# Tuning a minibinder against a DUF559 protein

The target was a DUF559 domain-containing protein from Hyphomonadaceae.

Target sequence: MGTQRNSTQIKRARRFRREANYPERIAWETLRKLRAHGFAVRRQHPVGPYVVDFAITKAQLVIEIDGGIHRLDEVVLRDEIRAQEIRQMGWRVLRVDAQHAIHPDHLWRVVVRAIGME

Starting binder sequence: DEYLEKLKEILKEQMDDFKEDSKDGSDELKKEFKKFEKKFNKADIKDLKEMKKFMKEFDKIFKKLEDEDAEMYKKKKKKKKKKKKKKGKKK

Predicted complex (target, then binder):
């Protein structure tokens, strides 16, 4: 009785995590193609005490996929502090709304423009 | 330690991405990655200092992939220039 419930809880947690990360997964498939243009991309990359969604080390660019429009004030403040600390470590920070990041052409254009400055 | 375990998961995920992205990489790069992968999977990493050493080693391997990608991109540009010269000579 308890063993089956534990297995079911683990499967639900894994499914929820995949569904919650859908925009990041879509963005990854787009961004990893930058490798063919000389810009290799790392996902879930540590920068100081933080783990960023994507990093392009060659361009010193962090790309963050923002989860929504209606966020708690506490979450917004933490995101601003996080971004400032990442910039203080020498990175540029590009934020893309999740609803826009799932559109490959849009994401590509925004990122190519950001790294084209190099 | 929750942070240490998170870093292990992060590196494992980056290693999976690297394996996929390096399929067309040199045999030397693939062998180096395999040696690193075996060392990491066998390690009983107990503190952040040891974990950071693995992360730095992987960063060096990743940089080698970046260097190989840059060389491949340069070679593709040279091939396009040679094709233009051959096409021009046919006239």

All structures and binding changes described here came from a prediction model's assessment of each variant, and none was measured.

## Candidate 1: D17E

D17E was predicted to impair binding severely. In the binder's first helix, Asp17 had rested against the target's Trp28 and Arg43 and formed a salt bridge with that arginine. With glutamate, the model could not place the binder reliably. The charge was unchanged, so the extra methylene group probably pushed the carboxylate beyond its best position.

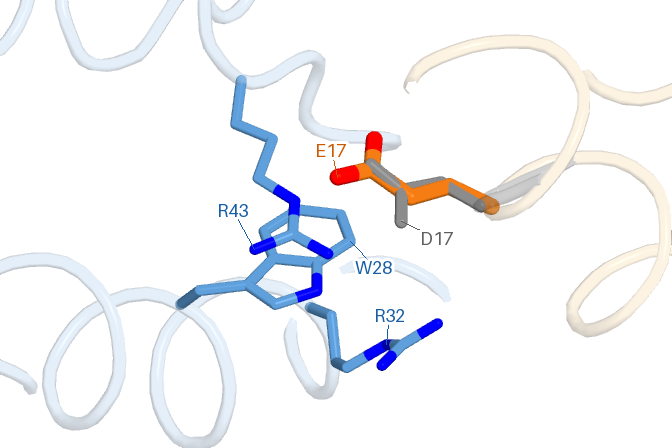
D17E overlaid on the earlier pose, with the old side chain in gray, the new one in orange, and target Trp28, Arg32 and Arg43 in blue. In every panel, a dashed line is a polar contact in that particular model; the description keeps to bonds found in a majority of the models.

## Candidate 2: D17E and E66L

Pairing D17E with E66L also ranked far lower than the starting template. Glu66, in the binder's third helix, had lain against target Ala40, but no dependable complex emerged to show what leucine did there. Since D17E was damaging alone, this said little about E66L.

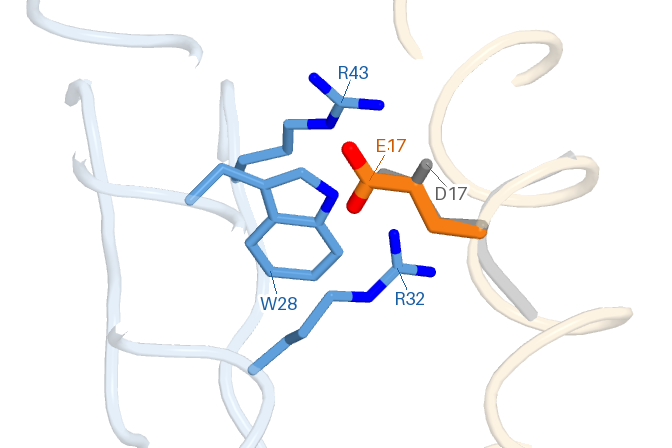
D17E overlaid on the earlier pose, near target Trp28, Arg32 and Arg43.

## Candidate 3: D59H

D59H was predicted to be highly deleterious, leaving the binding mode uncertain. Asp59, in the third helix, had formed a salt bridge with Arg42 in a target loop. Histidine is bulkier and usually uncharged, so losing that charge pair was the likely cause.

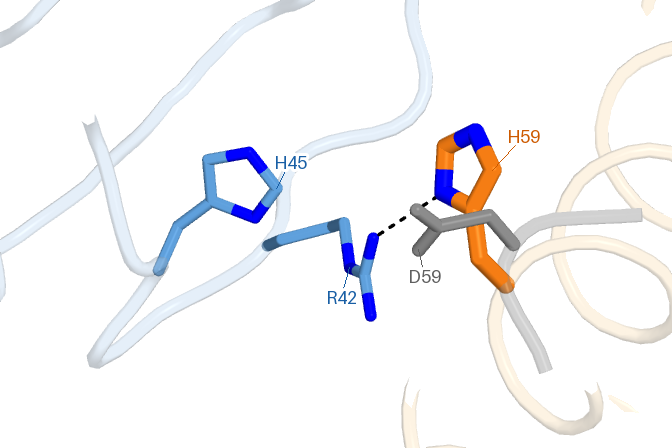
D59H with target Arg42 and His45.

## Candidate 4: E13L

The model predicted that E13L would improve binding, and it became the new template. Glu13, in the first helix, had only grazed the target's Arg43 and Gln44, whereas leucine packed against both. Arginine and glutamine carry hydrocarbon stems beneath their polar tips, which may explain why a nonpolar neighbor suited them.

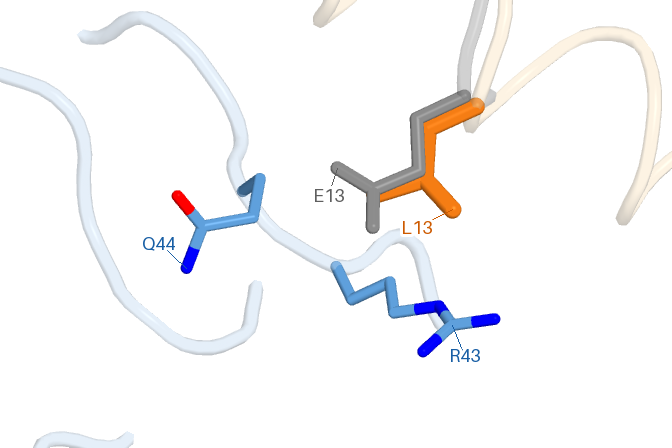
E13L with target Arg43 and Gln44.

## Candidate 5: F62W

F62W ranked lower than the template. Phe62, in the third helix, had covered target Ala40 and Arg42, while tryptophan kept only Arg42. The third helix gained contacts elsewhere, including a salt bridge from Glu66 to target Arg42. In the first helix, however, Gln14 lost hydrogen bonds to target Arg42 and His45, and Ile10 left target Pro46. The larger ring seemed to unsettle the fit.

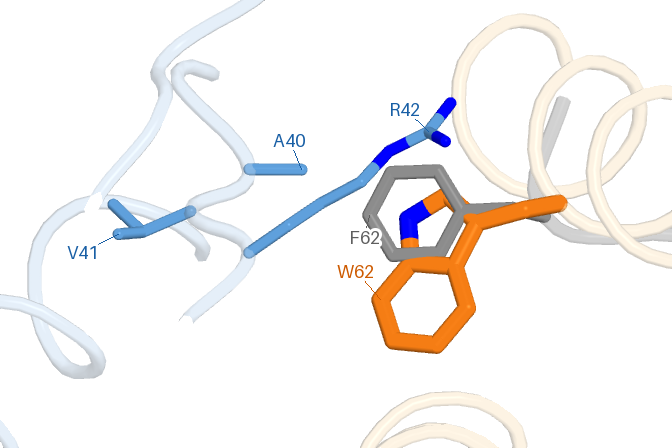
F62W with target Ala40, Val41 and Arg42.

## Candidate 6: L65Y

L65Y was predicted to be neutral, so the template stayed. Leu65, in the third helix, had leaned on target Arg35. Tyrosine kept that contact and added a hydrogen bond to the same residue. A new hydrogen bond often merely replaces one to water, which could explain the lack of gain.

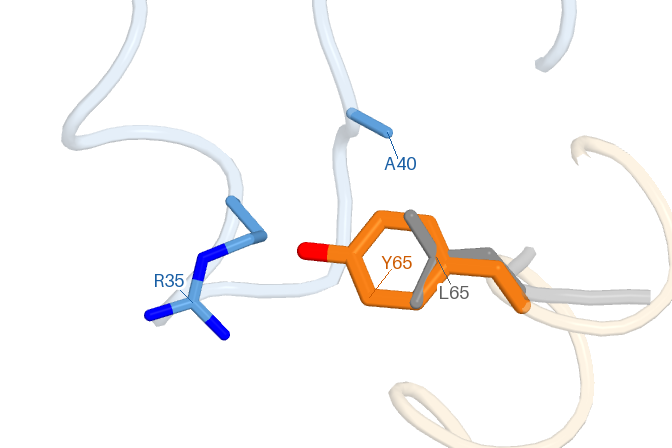
L65Y with target Arg35 and Ala40.

## Candidate 7: F62R

F62R was predicted to be very harmful. The binder's phenyl ring had offered a nonpolar face to target Ala40 and Arg42, and its replacement yielded no trustworthy pose. Placing a positive charge beside Arg42 plausibly caused repulsion.

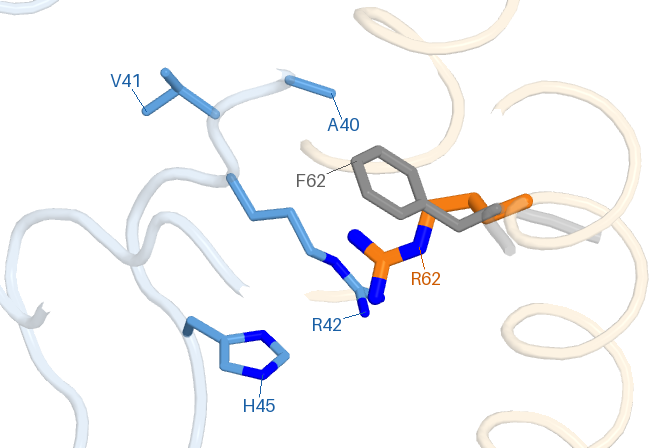
F62R overlaid on the earlier pose, near target Ala40, Val41, Arg42 and His45.

## Candidate 8: I10V and D17E

Together, I10V and D17E ranked far below the template. In the first helix, Ile10 had touched target Pro46 and Val51, and Asp17 had paired with target Arg43. As with both earlier Glu17 variants, the model found no convincing complex. D17E was the likely culprit, and the effect of valine remained unknown.

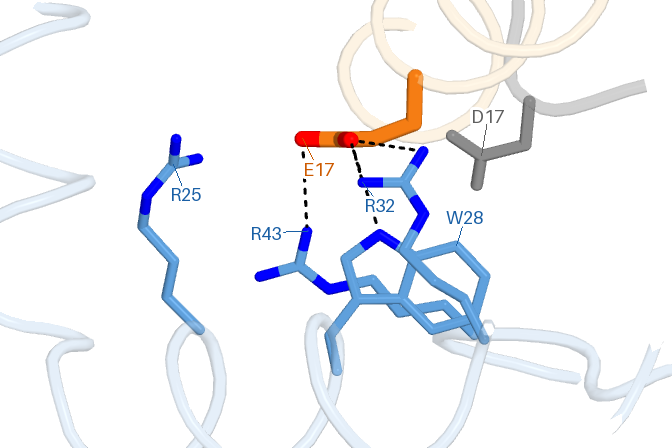
D17E with target Arg25, Trp28, Arg32 and Arg43.

## Candidate 9: A70E

A70E was predicted to be beneficial and joined Leu13 in the template. Neither alanine nor glutamate held a consistent target contact from this third-helix position, so the contacts did not explain the gain. Added negative charge may have complemented the target's many basic residues.

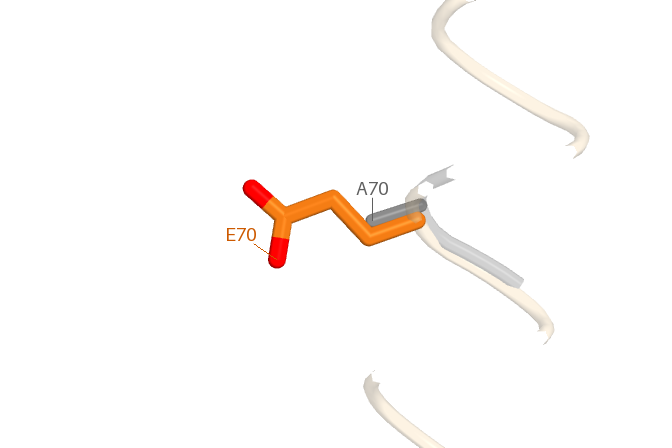
A70E, with no target residue close enough to be drawn.

## Candidate 10: Q14S and F62Q

The combination of Q14S and F62Q ranked level with the template and was not kept. Binder Gln14 had hydrogen-bonded to target Arg42, His45 and the Arg43 backbone, while serine only brushed the loop. Glutamine at binder position 62 retained target Arg42 but gave up Ala40.

Meanwhile, binder Leu65 left target Arg35, and binder Glu66 gained packing against target Ala40, a salt bridge to Arg42 and a hydrogen bond to Thr57. These gains may have offset the losses, although the two mutations could not be judged separately.

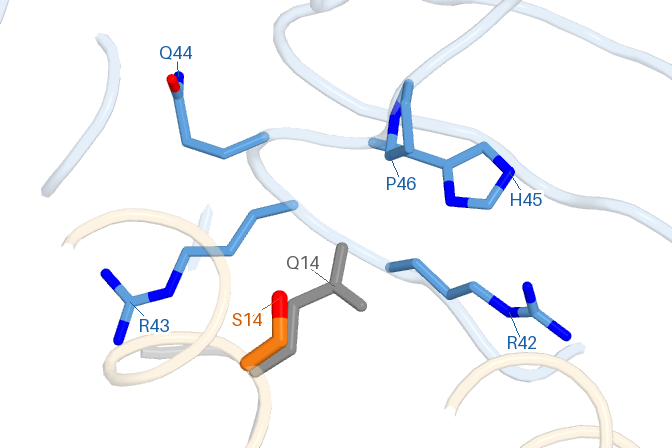
Q14S with target Arg42, Arg43, Gln44, His45 and Pro46.

## Candidate 11: E66V

A steep loss of binding was predicted for E66V. Binder Glu66 had only skimmed target Ala40 and Thr57, and valine skimmed Ala40 alone, too small a difference to explain the result. The mutation removed a negative charge near a basic surface and introduced a beta-branched residue that helices disfavor. Either might have mattered.

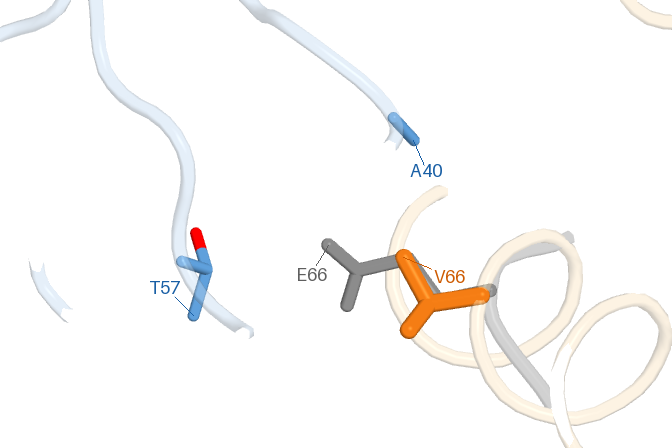
E66V with target Ala40 and Thr57.

## Candidate 12: E9D and D69T

E9D with D69T was predicted to be helpful, and both entered the template. Binder position 9, in the first helix, had no lasting target contact before or after. In the third helix, Asp69 had formed a salt bridge with target Arg35. Threonine hydrogen-bonded to that arginine instead, still packed against it, and also reached target Gly38 and Phe39.

Binder Tyr73 gained contacts with target His37 and Gly38, while Gln14 lost its bond to target His45 and Leu65 slipped off target Arg35. Threonine's hydroxyl and methyl groups may have suited this mixed surface, but neither mutation was tested alone.

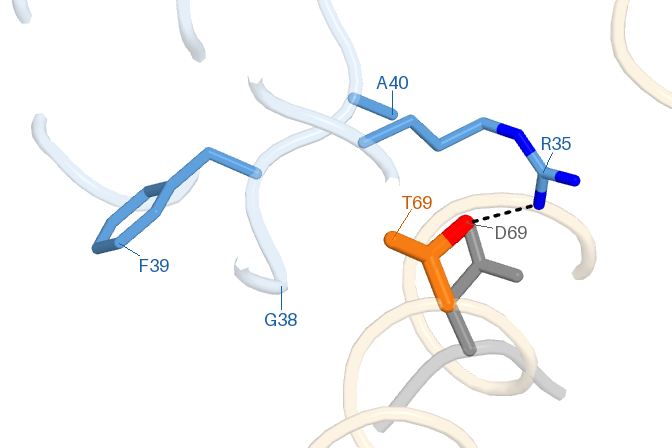
D69T with target Arg35, Gly38, Phe39 and Ala40.

## Candidate 13: F62W

On the updated template, F62W was again predicted to be deleterious. Tryptophan stayed on target Arg42 and traded Ala40 for Val41. Binder Asp21 gained packing against target Arg35, but Thr69 lost target Phe39. The side effects differed from before, which suggested that the common problem was the oversized ring.

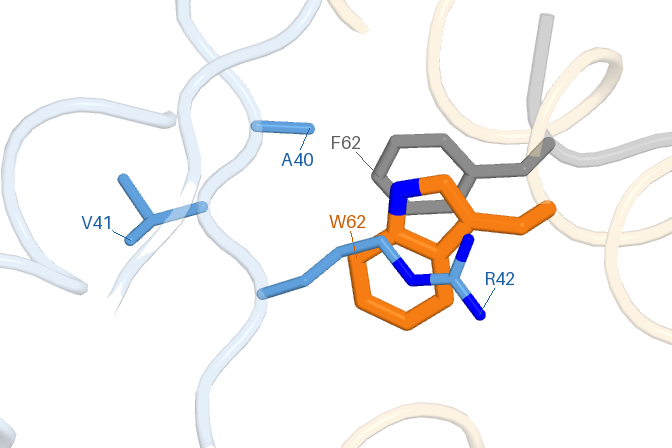
F62W with target Ala40, Val41 and Arg42.

## Candidate 14: K76R

K76R was predicted to be harmless but no improvement, leaving the template unchanged. Lys76, farther along the third helix, had hardly reached target Ala36, whereas arginine hydrogen-bonded to its backbone. At the rim of the interface, that bond was probably too exposed to count for much.

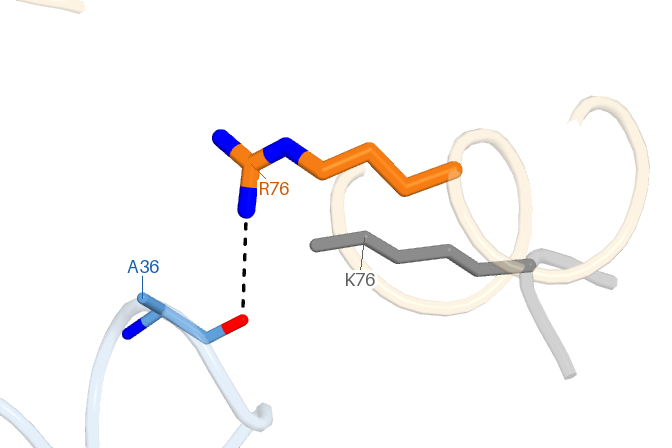
K76R with target Ala36.

## Candidate 15: I10A

I10A ranked higher and was carried forward. Binder Ile10 had rested on target Val51, while alanine sat against target Gln44. Binder Lys6 took over the Val51 contact, and Tyr3 packed against target Pro49 and hydrogen-bonded to the Gly48 backbone. Binder Thr69 lost its contact with target Phe39. Removing bulk apparently let the start of the first helix settle against the target.

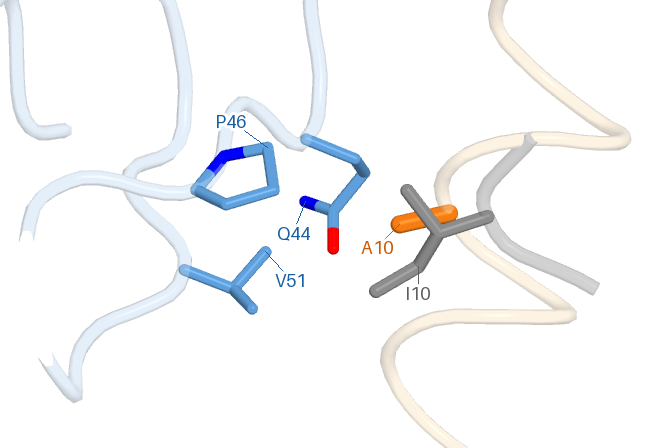
I10A with target Gln44, Pro46 and Val51.

## Candidate 16: K6W and E66Y

K6W plus E66Y was predicted to impair binding sharply. Tryptophan preserved binder Lys6's contact with target Val51. Tyrosine packed against target Ala40 and Lys58, which binder Glu66 had only grazed, and binder Asp21 gained packing against target Arg35. These contacts offered no explanation. Losing Glu66 echoed the E66V result, but K6W could also have contributed.

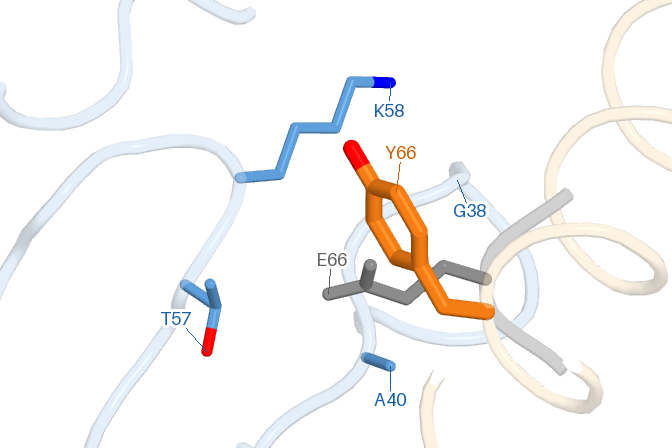
E66Y with target Gly38, Ala40, Thr57 and Lys58.

## Candidate 17: F58L

F58L ranked much lower than the template. Phe58, in the third helix, had made only marginal contact with target Arg42, and leucine made no stable contact. Although binder Asp21 gained packing against target Arg35, Phe62 lost target Ala40, and Gln14 lost its packing on target Arg42 and its bond to the Gln44 backbone. The ring may have been bracing the binder residues that engaged this loop.

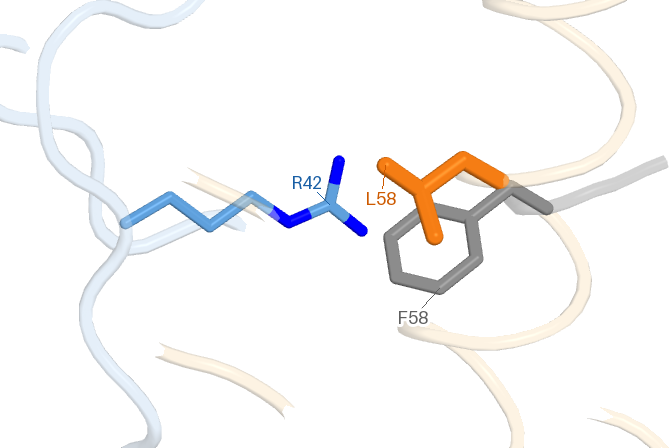
F58L with target Arg42.

## Candidate 18: F58Y and L65F

F58Y and L65F together were predicted to be neutral and were not adopted. Binder Tyr58 stayed at the fringe of target Arg42, as phenylalanine had. Phe65 packed against target Arg35 and Ala40, where leucine had only brushed Arg35, but binder Gln14 lost a hydrogen bond to target Arg42. The result was consistent with position 58 favoring an aromatic ring, though opposing effects could have canceled.

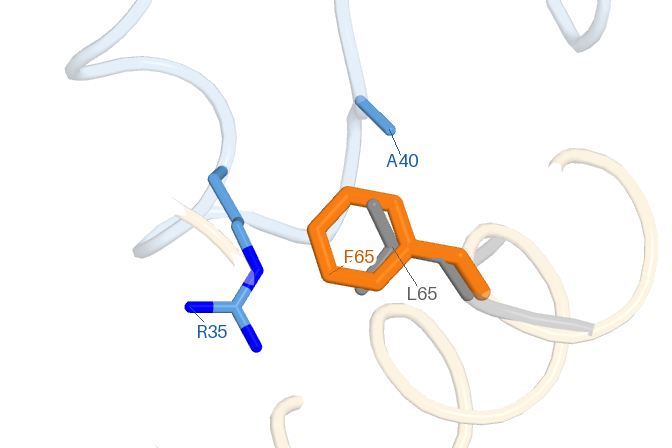
L65F with target Arg35 and Ala40.

## Candidate 19: Q14Y

Q14Y was predicted to be strongly deleterious. Binder Gln14 had hydrogen-bonded to target Arg42, His45 and the backbones of Arg43 and Gln44. Tyrosine kept only the Gln44 bond and packed against Gln44 and Pro46, while binder Leu7 and Ala10 lost their contacts with Pro46 and Gln44, respectively. Serine had been tolerated here alongside F62Q, so crowding probably mattered beyond the lost bonds.

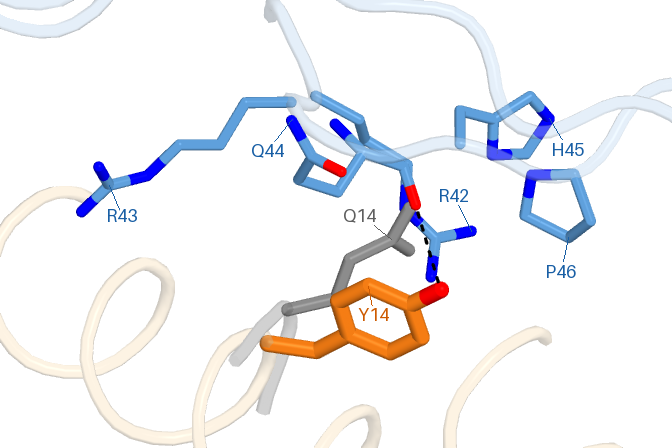
Q14Y with target Arg42, Arg43, Gln44, His45 and Pro46.

## The final design

Candidate 15 was the best overall, carrying E9D, I10A, E13L, D69T and A70E. It ranked far higher than the starting binder, and its interface was modelled with confidence. In this structure, binder Glu70 formed a salt bridge with target Lys58, a possible reason for its earlier benefit.

Final binder sequence: DEYLEKLKDALKLQMDDFKEDSKDGSDELKKEFKKFEKKFNKADIKDLKEMKKFMKEFDKIFKKLEDETEEMYKKKKKKKKKKKKKKGKKK

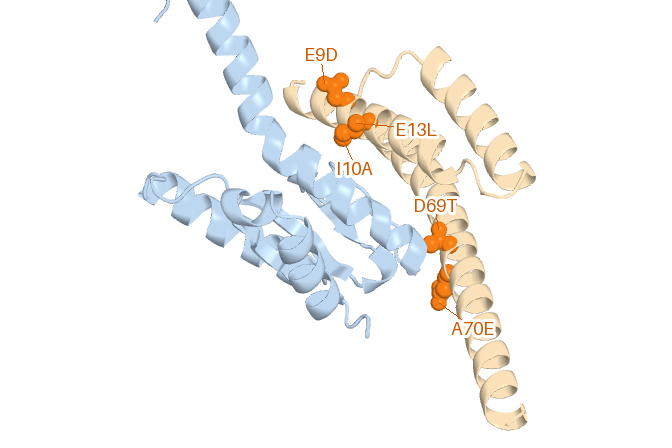
The whole final complex, with the target in pale blue, the binder in pale orange, and side chains that differ from the start as orange spheres.

## What this target wants from a binder

The predictions favored well-placed acids facing the target's basic residues. Binder Asp17 paired with target Arg43 and Asp59 with Arg42, and both the longer Glu17 and the usually neutral His59 were costly. Binder Asp21 and Asp24 met target Arg32 and Arg35. Glutamate was also preferred at binder positions 66 and 70.

Along the first helix, the model favored small Ala10, nonpolar Leu13 and hydrogen-bonding Gln14 against the target's Arg42 to His45 stretch, with Tyr3 reaching target Gly48 and Pro49. Along the third, it favored an aromatic ring at 58 and phenylalanine at 62, while Thr69 and Tyr73 covered the target from Arg35 to Gly38. Extra contacts from binder positions 65 and 76 brought no evident gain.

The changes to avoid, according to the predictions, were lengthening Asp17, removing the acid at 59 or 66, trimming Phe58 to leucine, putting tryptophan or a positive charge at 62, and crowding position 14 with a ring.